The target is an SCP2 domain-containing protein from Archaea.

Target sequence: MIMEDEAERLLMVAVEKFHARVEEDKKLKEAVEGMNKEIRIQFRDDGSWGLTLSCGRLSPPRRAEDEGDITVITDTETLKGILDEELNPIVAYVRGRIKVRGKVEDLLALKALLK

Starting nanobody, numbered sequentially along the chain: QVQLQESGGGLVAAGGSLRLSCAASGNTLGIPRMGWYRQAPGKERELVASIARVVSIKYADSVKGRFTISRDNAKNTVYLAMASLKPEDTAVYYCAAYVRRGYDVDSGYYDSYIYWGQGTQVTVSS

Folding the sequences together gives this model.
């Protein structure tokens, strides 16, 4: 019942942070306004979630089982650490705590968002 | 260097409330976590509560439901609202600020140096 509340809550926080960054950074805003992508977040310690990136905004998180356009595989502890700025996201990626699948062009766009 | 200025301690009757504040100053670029520890006479210093910048909050079991930690990131200030105080809560309360020094290349977690305040006395009378 309440177990899914944490993963959903973390994703809602991430969506809020994304929107705040987009409003602060005109280059980022312009980069994401043209994107229309289905994003999947697969948590190793929970389940799979979907987000729609459209018109420079992310949808609220929802359960989703398909691959989407971009798939991020991680766990809830890793996302917490990144959101709280206690975990270096580059090292997390290099060490396999985060895996990302998708077309090269989409992955390059995501790299800009992590900065 | 980070300097911590604590306030809000004092004497209060059992069942009462206090609010501690701690403002960080100096080289405060990116303090990921702040918190409160306490040390009662004859006991070791223990974590009471800590709060990260956005998501993570931790409480000692003995204070869950009675204490609330919060922070104002713009002011680099952490607060501890203490309610339903018990004589067992009597201690010197220390502010802590976790400042990044580097990171563990295997885990990716930042290593932290902990800056401590001078402490503020909280005394709960029965």
């Amino acid at each position: 019942m309440i177990m899914e509340d944490e993963a959903e809550r973390l994703l809602m926080v991430a969506v809020e942070k994304f929107h705040a960054r987009v409003e602060e950074d005109k280059k980022l805003k312009e980069a994401v306004e043209g994107m229309n992508k289905e994003i999947r977040i697969q948590f190793r310690d929970d389940g799979s979630w979907g987000l729609t990136l459209s018109c420079g905004r992310l949808s609220p998180p929802r359960r989703a089982e398909d691959e989407g356009d971009i798939t991020v595989i991680t766990d809830t502890e890793t996302l917490k650490g990144i959101l709280d700025e206690e975990l270096n996201p580059i090292v997390a990626y290099v060490r396999g705590r985060i895996k990302v699948r998708g077309k090269v062009e989409d992955l390059l766009a995501l790299k800009a968002l992590l900065k | 260097q980070v300097q911590l200025q604590e306030s809000g301690g004092g004497l209060v009757a059992a069942g009462g409330s206090l609010r501690l504040s701690c403002a960080a100053s100096g080289n405060t670029l990116g303090i990921p976590r702040m918190g409160w520890y306490r040390q009662a006479p004859g006991k070791e210093r223990e974590l009471v509560a800590s709060i990260a910048r956005v998501v993570s909050i931790k409480y000692a079991d003995s204070v869950k439901g009675r204490f609330t930690i919060s922070r104002d990131n713009a002011k680099n200030t952490v607060y501890l609202a203490m309610a339903s105080l018990k004589p067992e809560d009597t201690a010197v309360y220390y502010c802590a600020a976790y400042v990044r020094r580097g990171y563990d290349v295997d885990s990716g977690y930042y290593d932290s140096y902990i800056y401590w305040g001078q402490g503020t006395q909280v005394t709960v009378s029965s």

Every structure and outcome here is a prediction of how the two proteins meet, and none is a lab measurement.

Does the nanobody bind better with Y109→V and Y110→N? No, it is predicted to bind worse. In the starting design, our working design for now, both tyrosines belong to CDR3, the nanobody's third binding loop. Y109 rests against the target's L87 and R97 and hydrogen bonds to R97. Y110 lies along the target's E85 to N88 loop, pairing backbones with E86. The variant has no reliable pose, plausibly because the smaller side chains cannot cover the same surface.

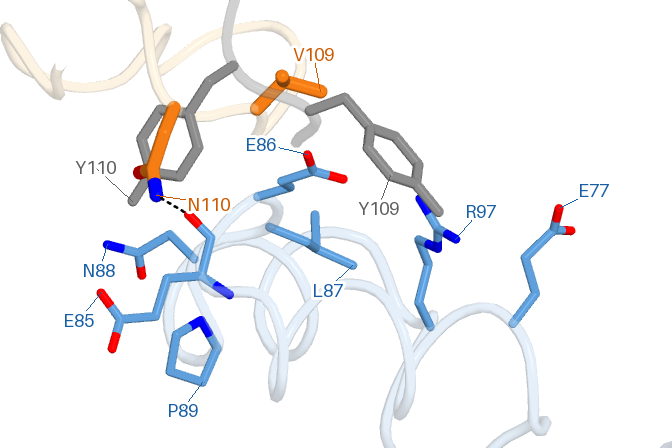
Y109→V and Y110→N near the target's E85 to N88 and R97, with old side chains gray, new ones orange and target residues blue. These views use one predicted model apiece and draw its polar contacts as dashes; the discussion ignores those that don't recur across predictions.

What do R33→K, G108→A and Y110→R do to the interaction? They loosen it in the prediction, leaving the nanobody without a dependable placement. R33, in CDR1, normally forms a salt bridge with the target's E86, and G108 pairs backbones with the target's N88. Lysine shortens the reach of the charge, alanine restricts the backbone, and arginine replaces the ring at 110. Any of these could be responsible.

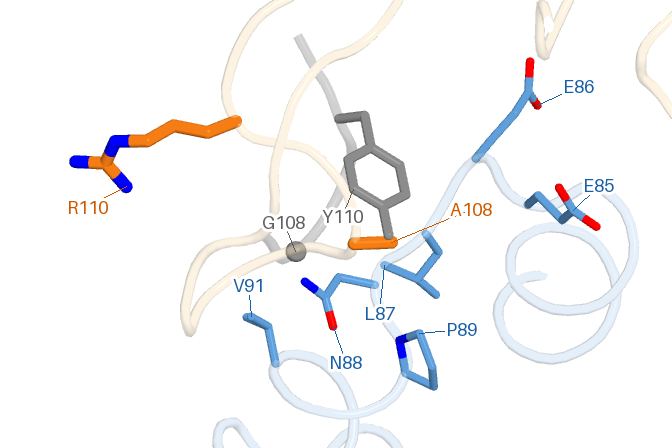
Y110→R and G108→A, laid onto the earlier design's pose, beside the target's E85 to P89 and V91.

Is D106→H a downgrade from the working design? No, it is predicted to be a lateral move. D106, in CDR3, makes a salt bridge with the target's R95, which histidine only grazes. Elsewhere, the nanobody's V55 picks up contact with the target's K80. The salt bridge appears dispensable, though the new contact may offset its loss. We keep D106.

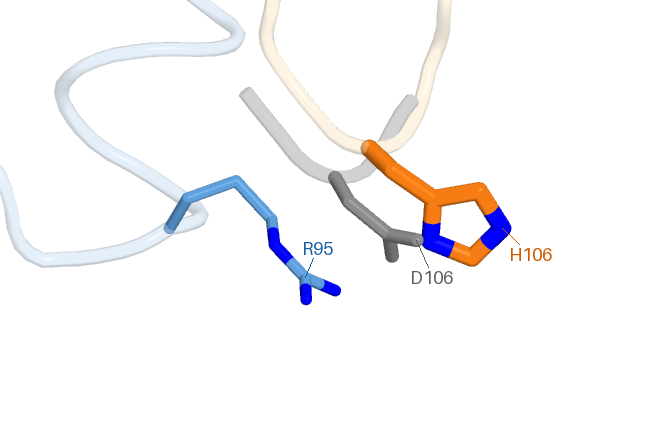
D106→H beside the target's R95.

Should we worry about V54→I, D106→G and Y109→T? Yes, binding is predicted to worsen, and no clear pose emerges. In the working design, V54 in CDR2 sits against the target's L83 and makes a backbone hydrogen bond to D84. The variant enlarges that side chain while removing both the charge at 106 and the ring at 109. Since losing the charge was tolerated before, suspicion leans toward the other edits, or the extra flexibility of glycine.

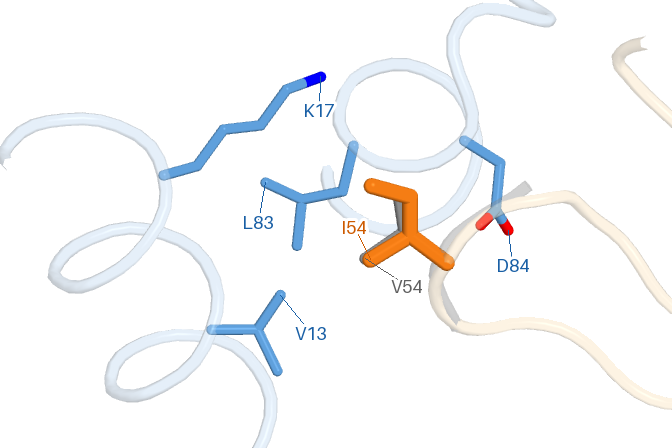
V54→I among the target's V13, K17, L83 and D84.

Does binding improve with V55→I, R100→L and S107→H? No, the predicted binding is worse. V55 nestles against the target's L10, L83 and D84, with a backbone hydrogen bond to D84. In CDR3, R100 just brushes the target's E85, and the backbone of S107 bonds to R97. Crowding at 55 or 107 could hurt, as could losing a positive charge near an acidic patch, but with no trustworthy pose we cannot tell which.

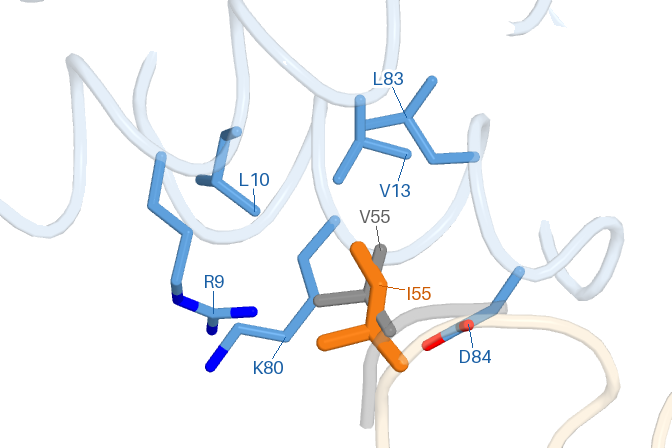
V55→I near the target's L10, V13, K80, L83 and D84.

What does Y109→L do on its own? It loosens the predicted interaction, and the pose becomes uncertain. Leucine is hydrophobic, but it lacks the flat ring and hydroxyl with which tyrosine meets the target's L87 and R97. Hydrophobicity alone seems insufficient here, and losing this tyrosine may also have contributed to the earlier variants with valine and threonine at 109.

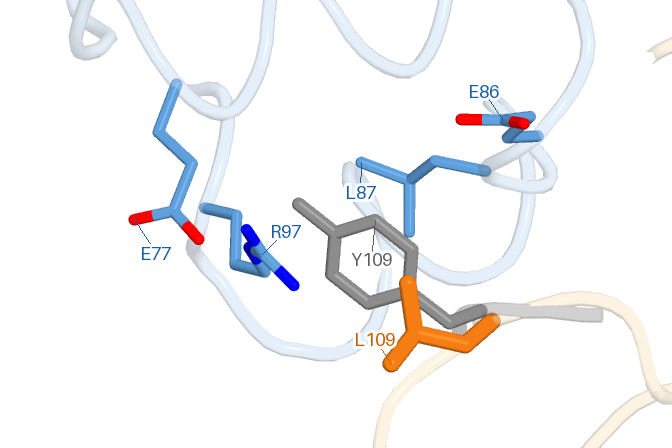
Y109→L near the target's L87 and R97.

Should P32→S count as a downgrade? No, it is a predicted upgrade. P32, in CDR1, only skims the target's D84, E85 and E86, and serine makes no lasting contact, so the contacts at this position do not explain the gain. Perhaps releasing proline's rigid backbone lets the loop settle more comfortably next to R33. The working design now carries S32.

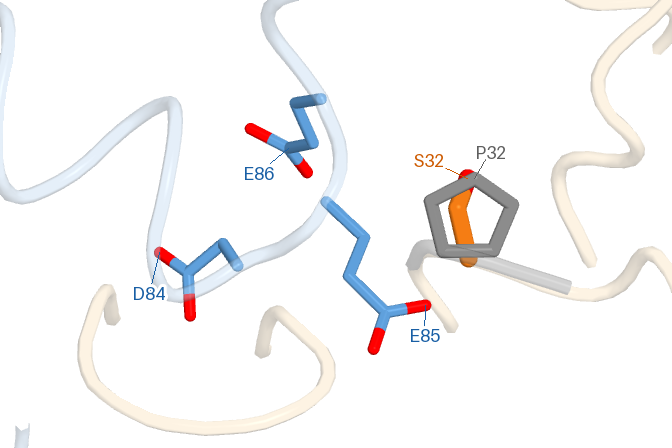
P32→S beside the target's D84, E85 and E86.

Are S56→K and D106→N cause for concern? Yes, binding is predicted to be far worse, with no convincing pose. S56, in CDR2, hydrogen bonds to the target's D84 through both backbone and side chain. Lysine might seem a natural partner for aspartate, but it is much longer than serine and could bring its charge close to the target's K80. That makes it the likelier cause, although the nanobody also gives up its salt bridge to the target's R95.

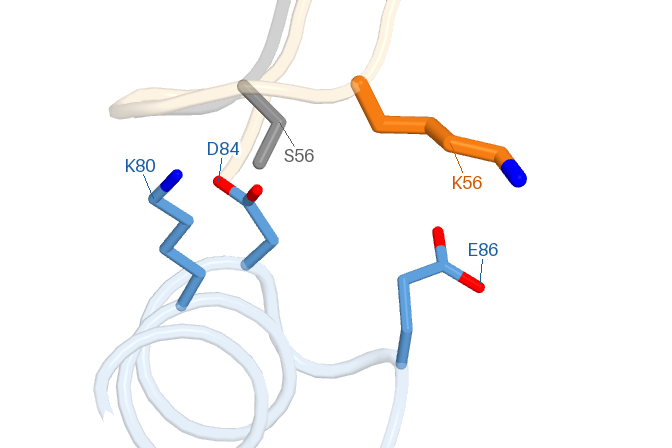
S56→K near the target's K80, D84 and E86.

Does the nanobody bind better with S107→T and Y109→R? No, it is expected to bind worse. Threonine keeps the backbone hydrogen bond to the target's R97. Arginine gives up tyrosine's contact with the target's L87 and puts a positive charge near R97, itself positive. The nanobody's R100 also loses a hydrogen bond to the backbone of the target's E85. Lost contacts and repulsion may both contribute.

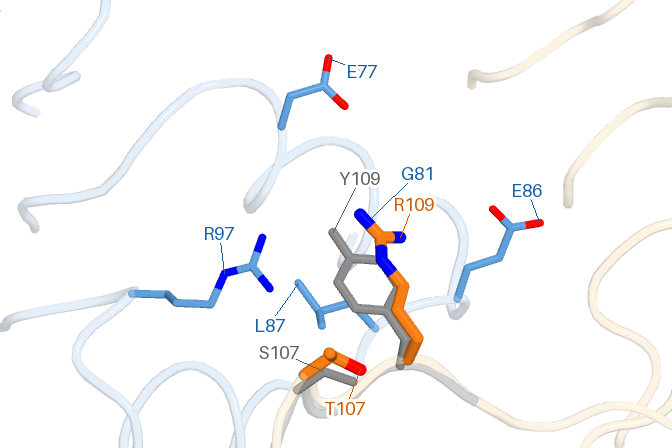
S107→T and Y109→R near the target's E86, L87 and R97.

How do Y103→S and V105→I affect the interaction? The predicted interaction holds about steady. In CDR3, position 103 trades packing against the target's V91 for a hydrogen bond to N88, while isoleucine at 105 keeps the backbone bond to R95. The nanobody's R100 also comes to rest against the target's E85. A large ring at 103 seems unnecessary, but neither edit is carried forward.

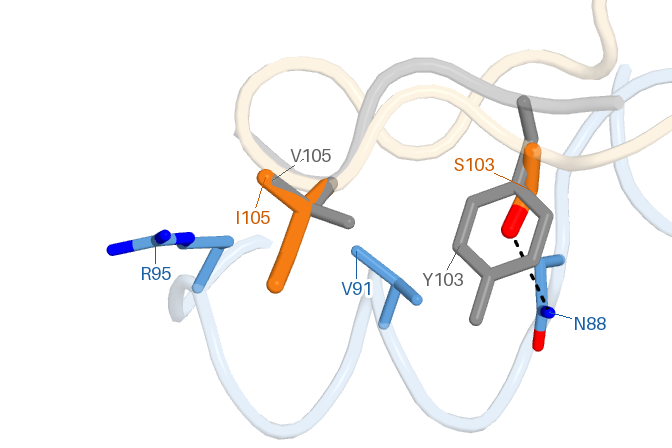
Y103→S and V105→I beside the target's N88, V91 and R95.

Is the variant with V54→L, Y103→V and S107→T a step down? No, the prediction makes it a step up. Leucine at 54 keeps its hold on the target's L83 and D84 and extends to V13 and K17 on another helix. V103 touches the target's N88 as well as V91, and T107 preserves the backbone bond to R97.

Nearby, the nanobody's R53 and V55 gain packing against the target's D84, and Y110 gains a hydrogen bond to N88, though the side chain of S56 loses its bond to D84. Leucine's longer hydrophobic reach is an appealing explanation, but it is not tested alone. All three edits join the working design.

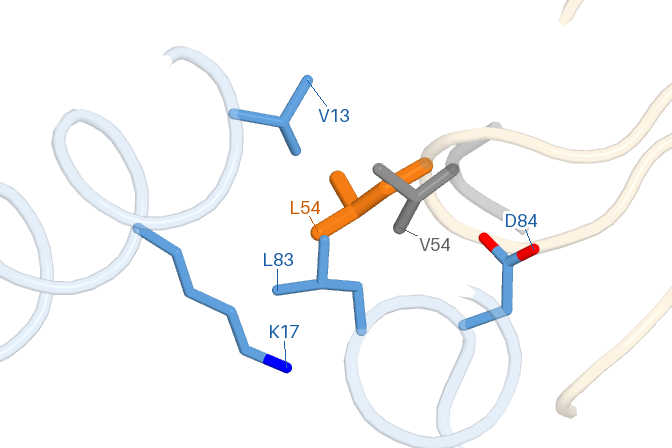
V54→L among the target's V13, K17, L83 and D84.

Should R53→H and L54→K worry us? Yes, predicted binding suffers. R53, in CDR2, forms a salt bridge with the target's E85, where histidine manages only a hydrogen bond. Lysine at 54 still touches the target's V13 and L83 but no longer packs against K17, whose charge may repel it. The nanobody's S56 regains its bond to the target's D84, while V55 stops packing against that residue. Both edits look like poorer chemical matches, and their effects cannot be separated.

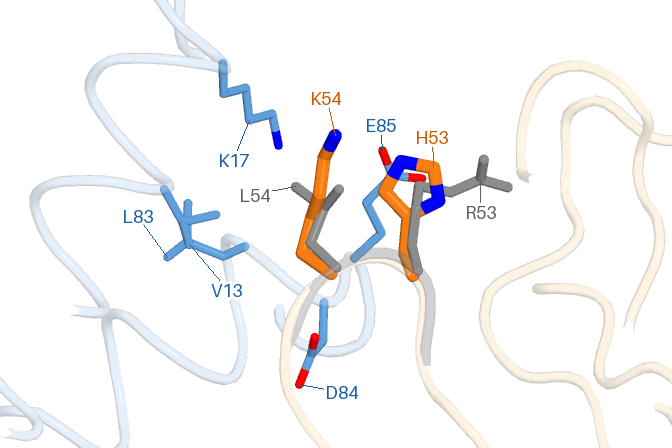
R53→H and L54→K near the target's V13, K17, L83, D84 and E85.

Do A52→G and S56→T improve binding? Yes, it is predicted to be better. Glycine at 52, in CDR2, gives up alanine's packing against the target's D84 and only brushes D84 and E86. Threonine at 56 bonds to D84 through both backbone and side chain, and also leans against the target's K80. The nanobody's R53 adds a backbone bond to D84. Glycine may make room for the loop to close around this aspartate, while threonine supplies a hydroxyl with a little more bulk. Both edits enter the working design.

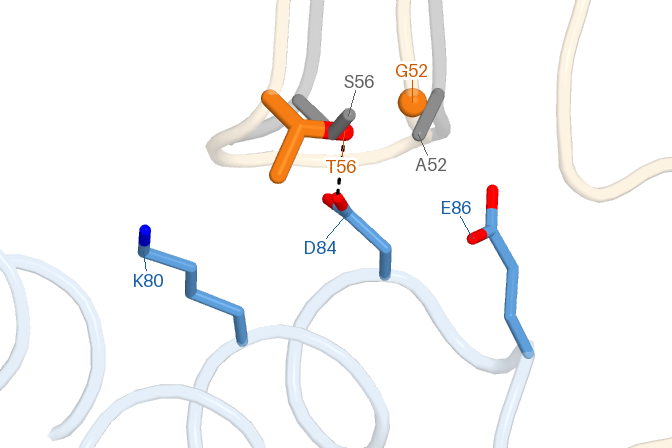
A52→G and S56→T around the target's K80, D84 and E86.

What does V105→L do to the interaction? Nothing notable, according to the prediction. Leucine makes the same backbone hydrogen bond to the target's R95 as valine and isoleucine do. A contact made through the backbone would explain why these side chains seem interchangeable. V105 stays.

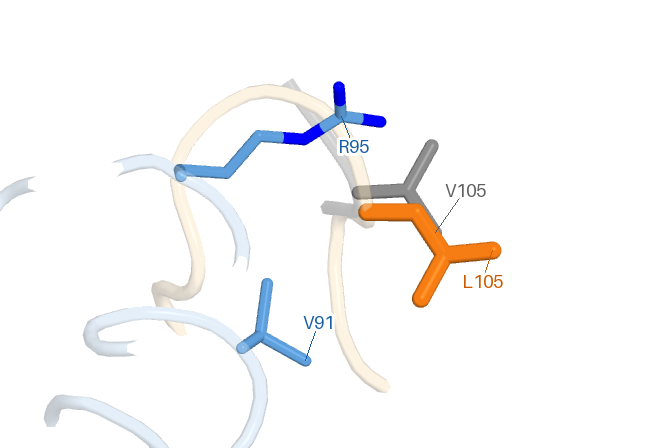
V105→L near the target's V91 and R95.

Is R101→T together with V105→L a downgrade? No, the modelled binding is essentially level. Position 101, in CDR3, has no lasting contact with the target as either arginine or threonine, and L105 again keeps the backbone bond to the target's R95. The working design is unchanged.

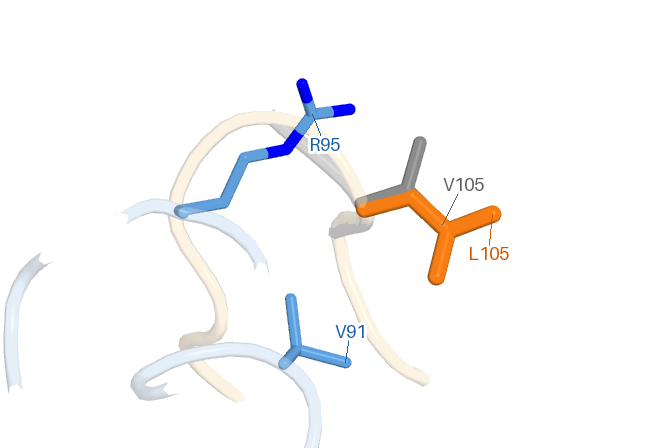
V105→L beside the target's V91 and R95.

Is there reason to worry about K58→N and Y109→R? No, they seem to leave predicted binding alone. Position 58, in CDR2, makes no steady target contact with either side chain. Arginine at 109 again loses the packing against the target's L87 and sits near the like-charged R97, so the contacts do not explain why it is tolerated this time. The improved CDR2 may make the nanobody less dependent on the tyrosine, or N58 may compensate indirectly. Neither edit is kept.

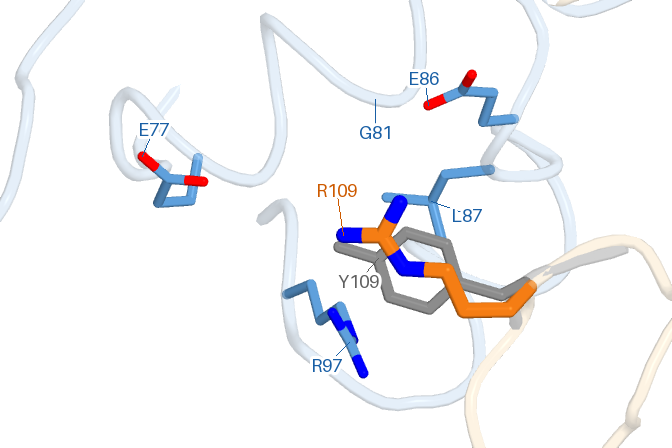
Y109→R near the target's E86, L87 and R97.

The best design overall carries P32→S, A52→G, V54→L, S56→T, Y103→V and S107→T. It is predicted to bind far better than the starting nanobody, with a confidently modelled interface.

Final sequence: QVQLQESGGGLVAAGGSLRLSCAASGNTLGISRMGWYRQAPGKERELVASIGRLVTIKYADSVKGRFTISRDNAKNTVYLAMASLKPEDTAVYYCAAYVRRGVDVDTGYYDSYIYWGQGTQVTVSS

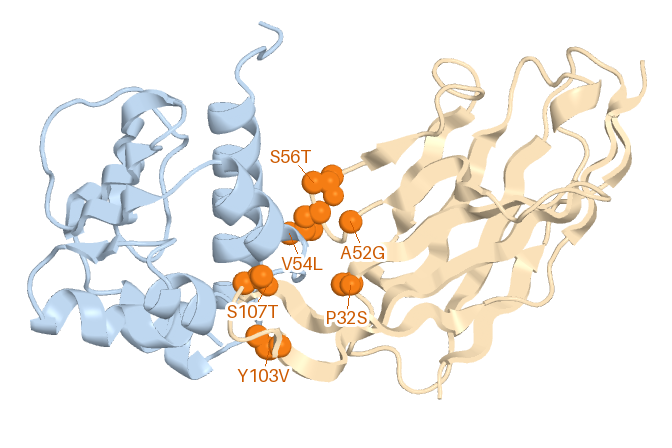
The final complex, with the target pale blue, the nanobody pale orange and the side chains that differ from the start as orange spheres.

The predictions favor a binder that grips the target's stretch from L83 to N88. The target's D84 is the hub, accepting backbone hydrogen bonds from nanobody positions 53 to 56 and another from the hydroxyl of T56. Hydrophobic side chains, leucine at 54 and valine at 55, suit the neighboring patch formed by the target's L10, V13 and L83. Arginines complement the acidic loop, with the nanobody's R53 and R100 meeting E85 and its R33 meeting E86. Serine is preferred over proline at 32, and glycine at 52 works well alongside T56.

In CDR3, the favored arrangement keeps G108 and Y110 paired with the target's loop backbone and Y109 against the target's L87. There is more freedom at nanobody positions 101, 103, 105 and 106, and serine or threonine both serve at 107.

The predictions argue against smaller aliphatic replacements for Y109. More tentatively, since these edits came in combinations, they discourage replacing Y110 or R53, or putting lysine at 54 or 56, near the target's K17 and K80. Arginine at 109, next to the target's R97, is tolerated in one setting but never brings a predicted gain.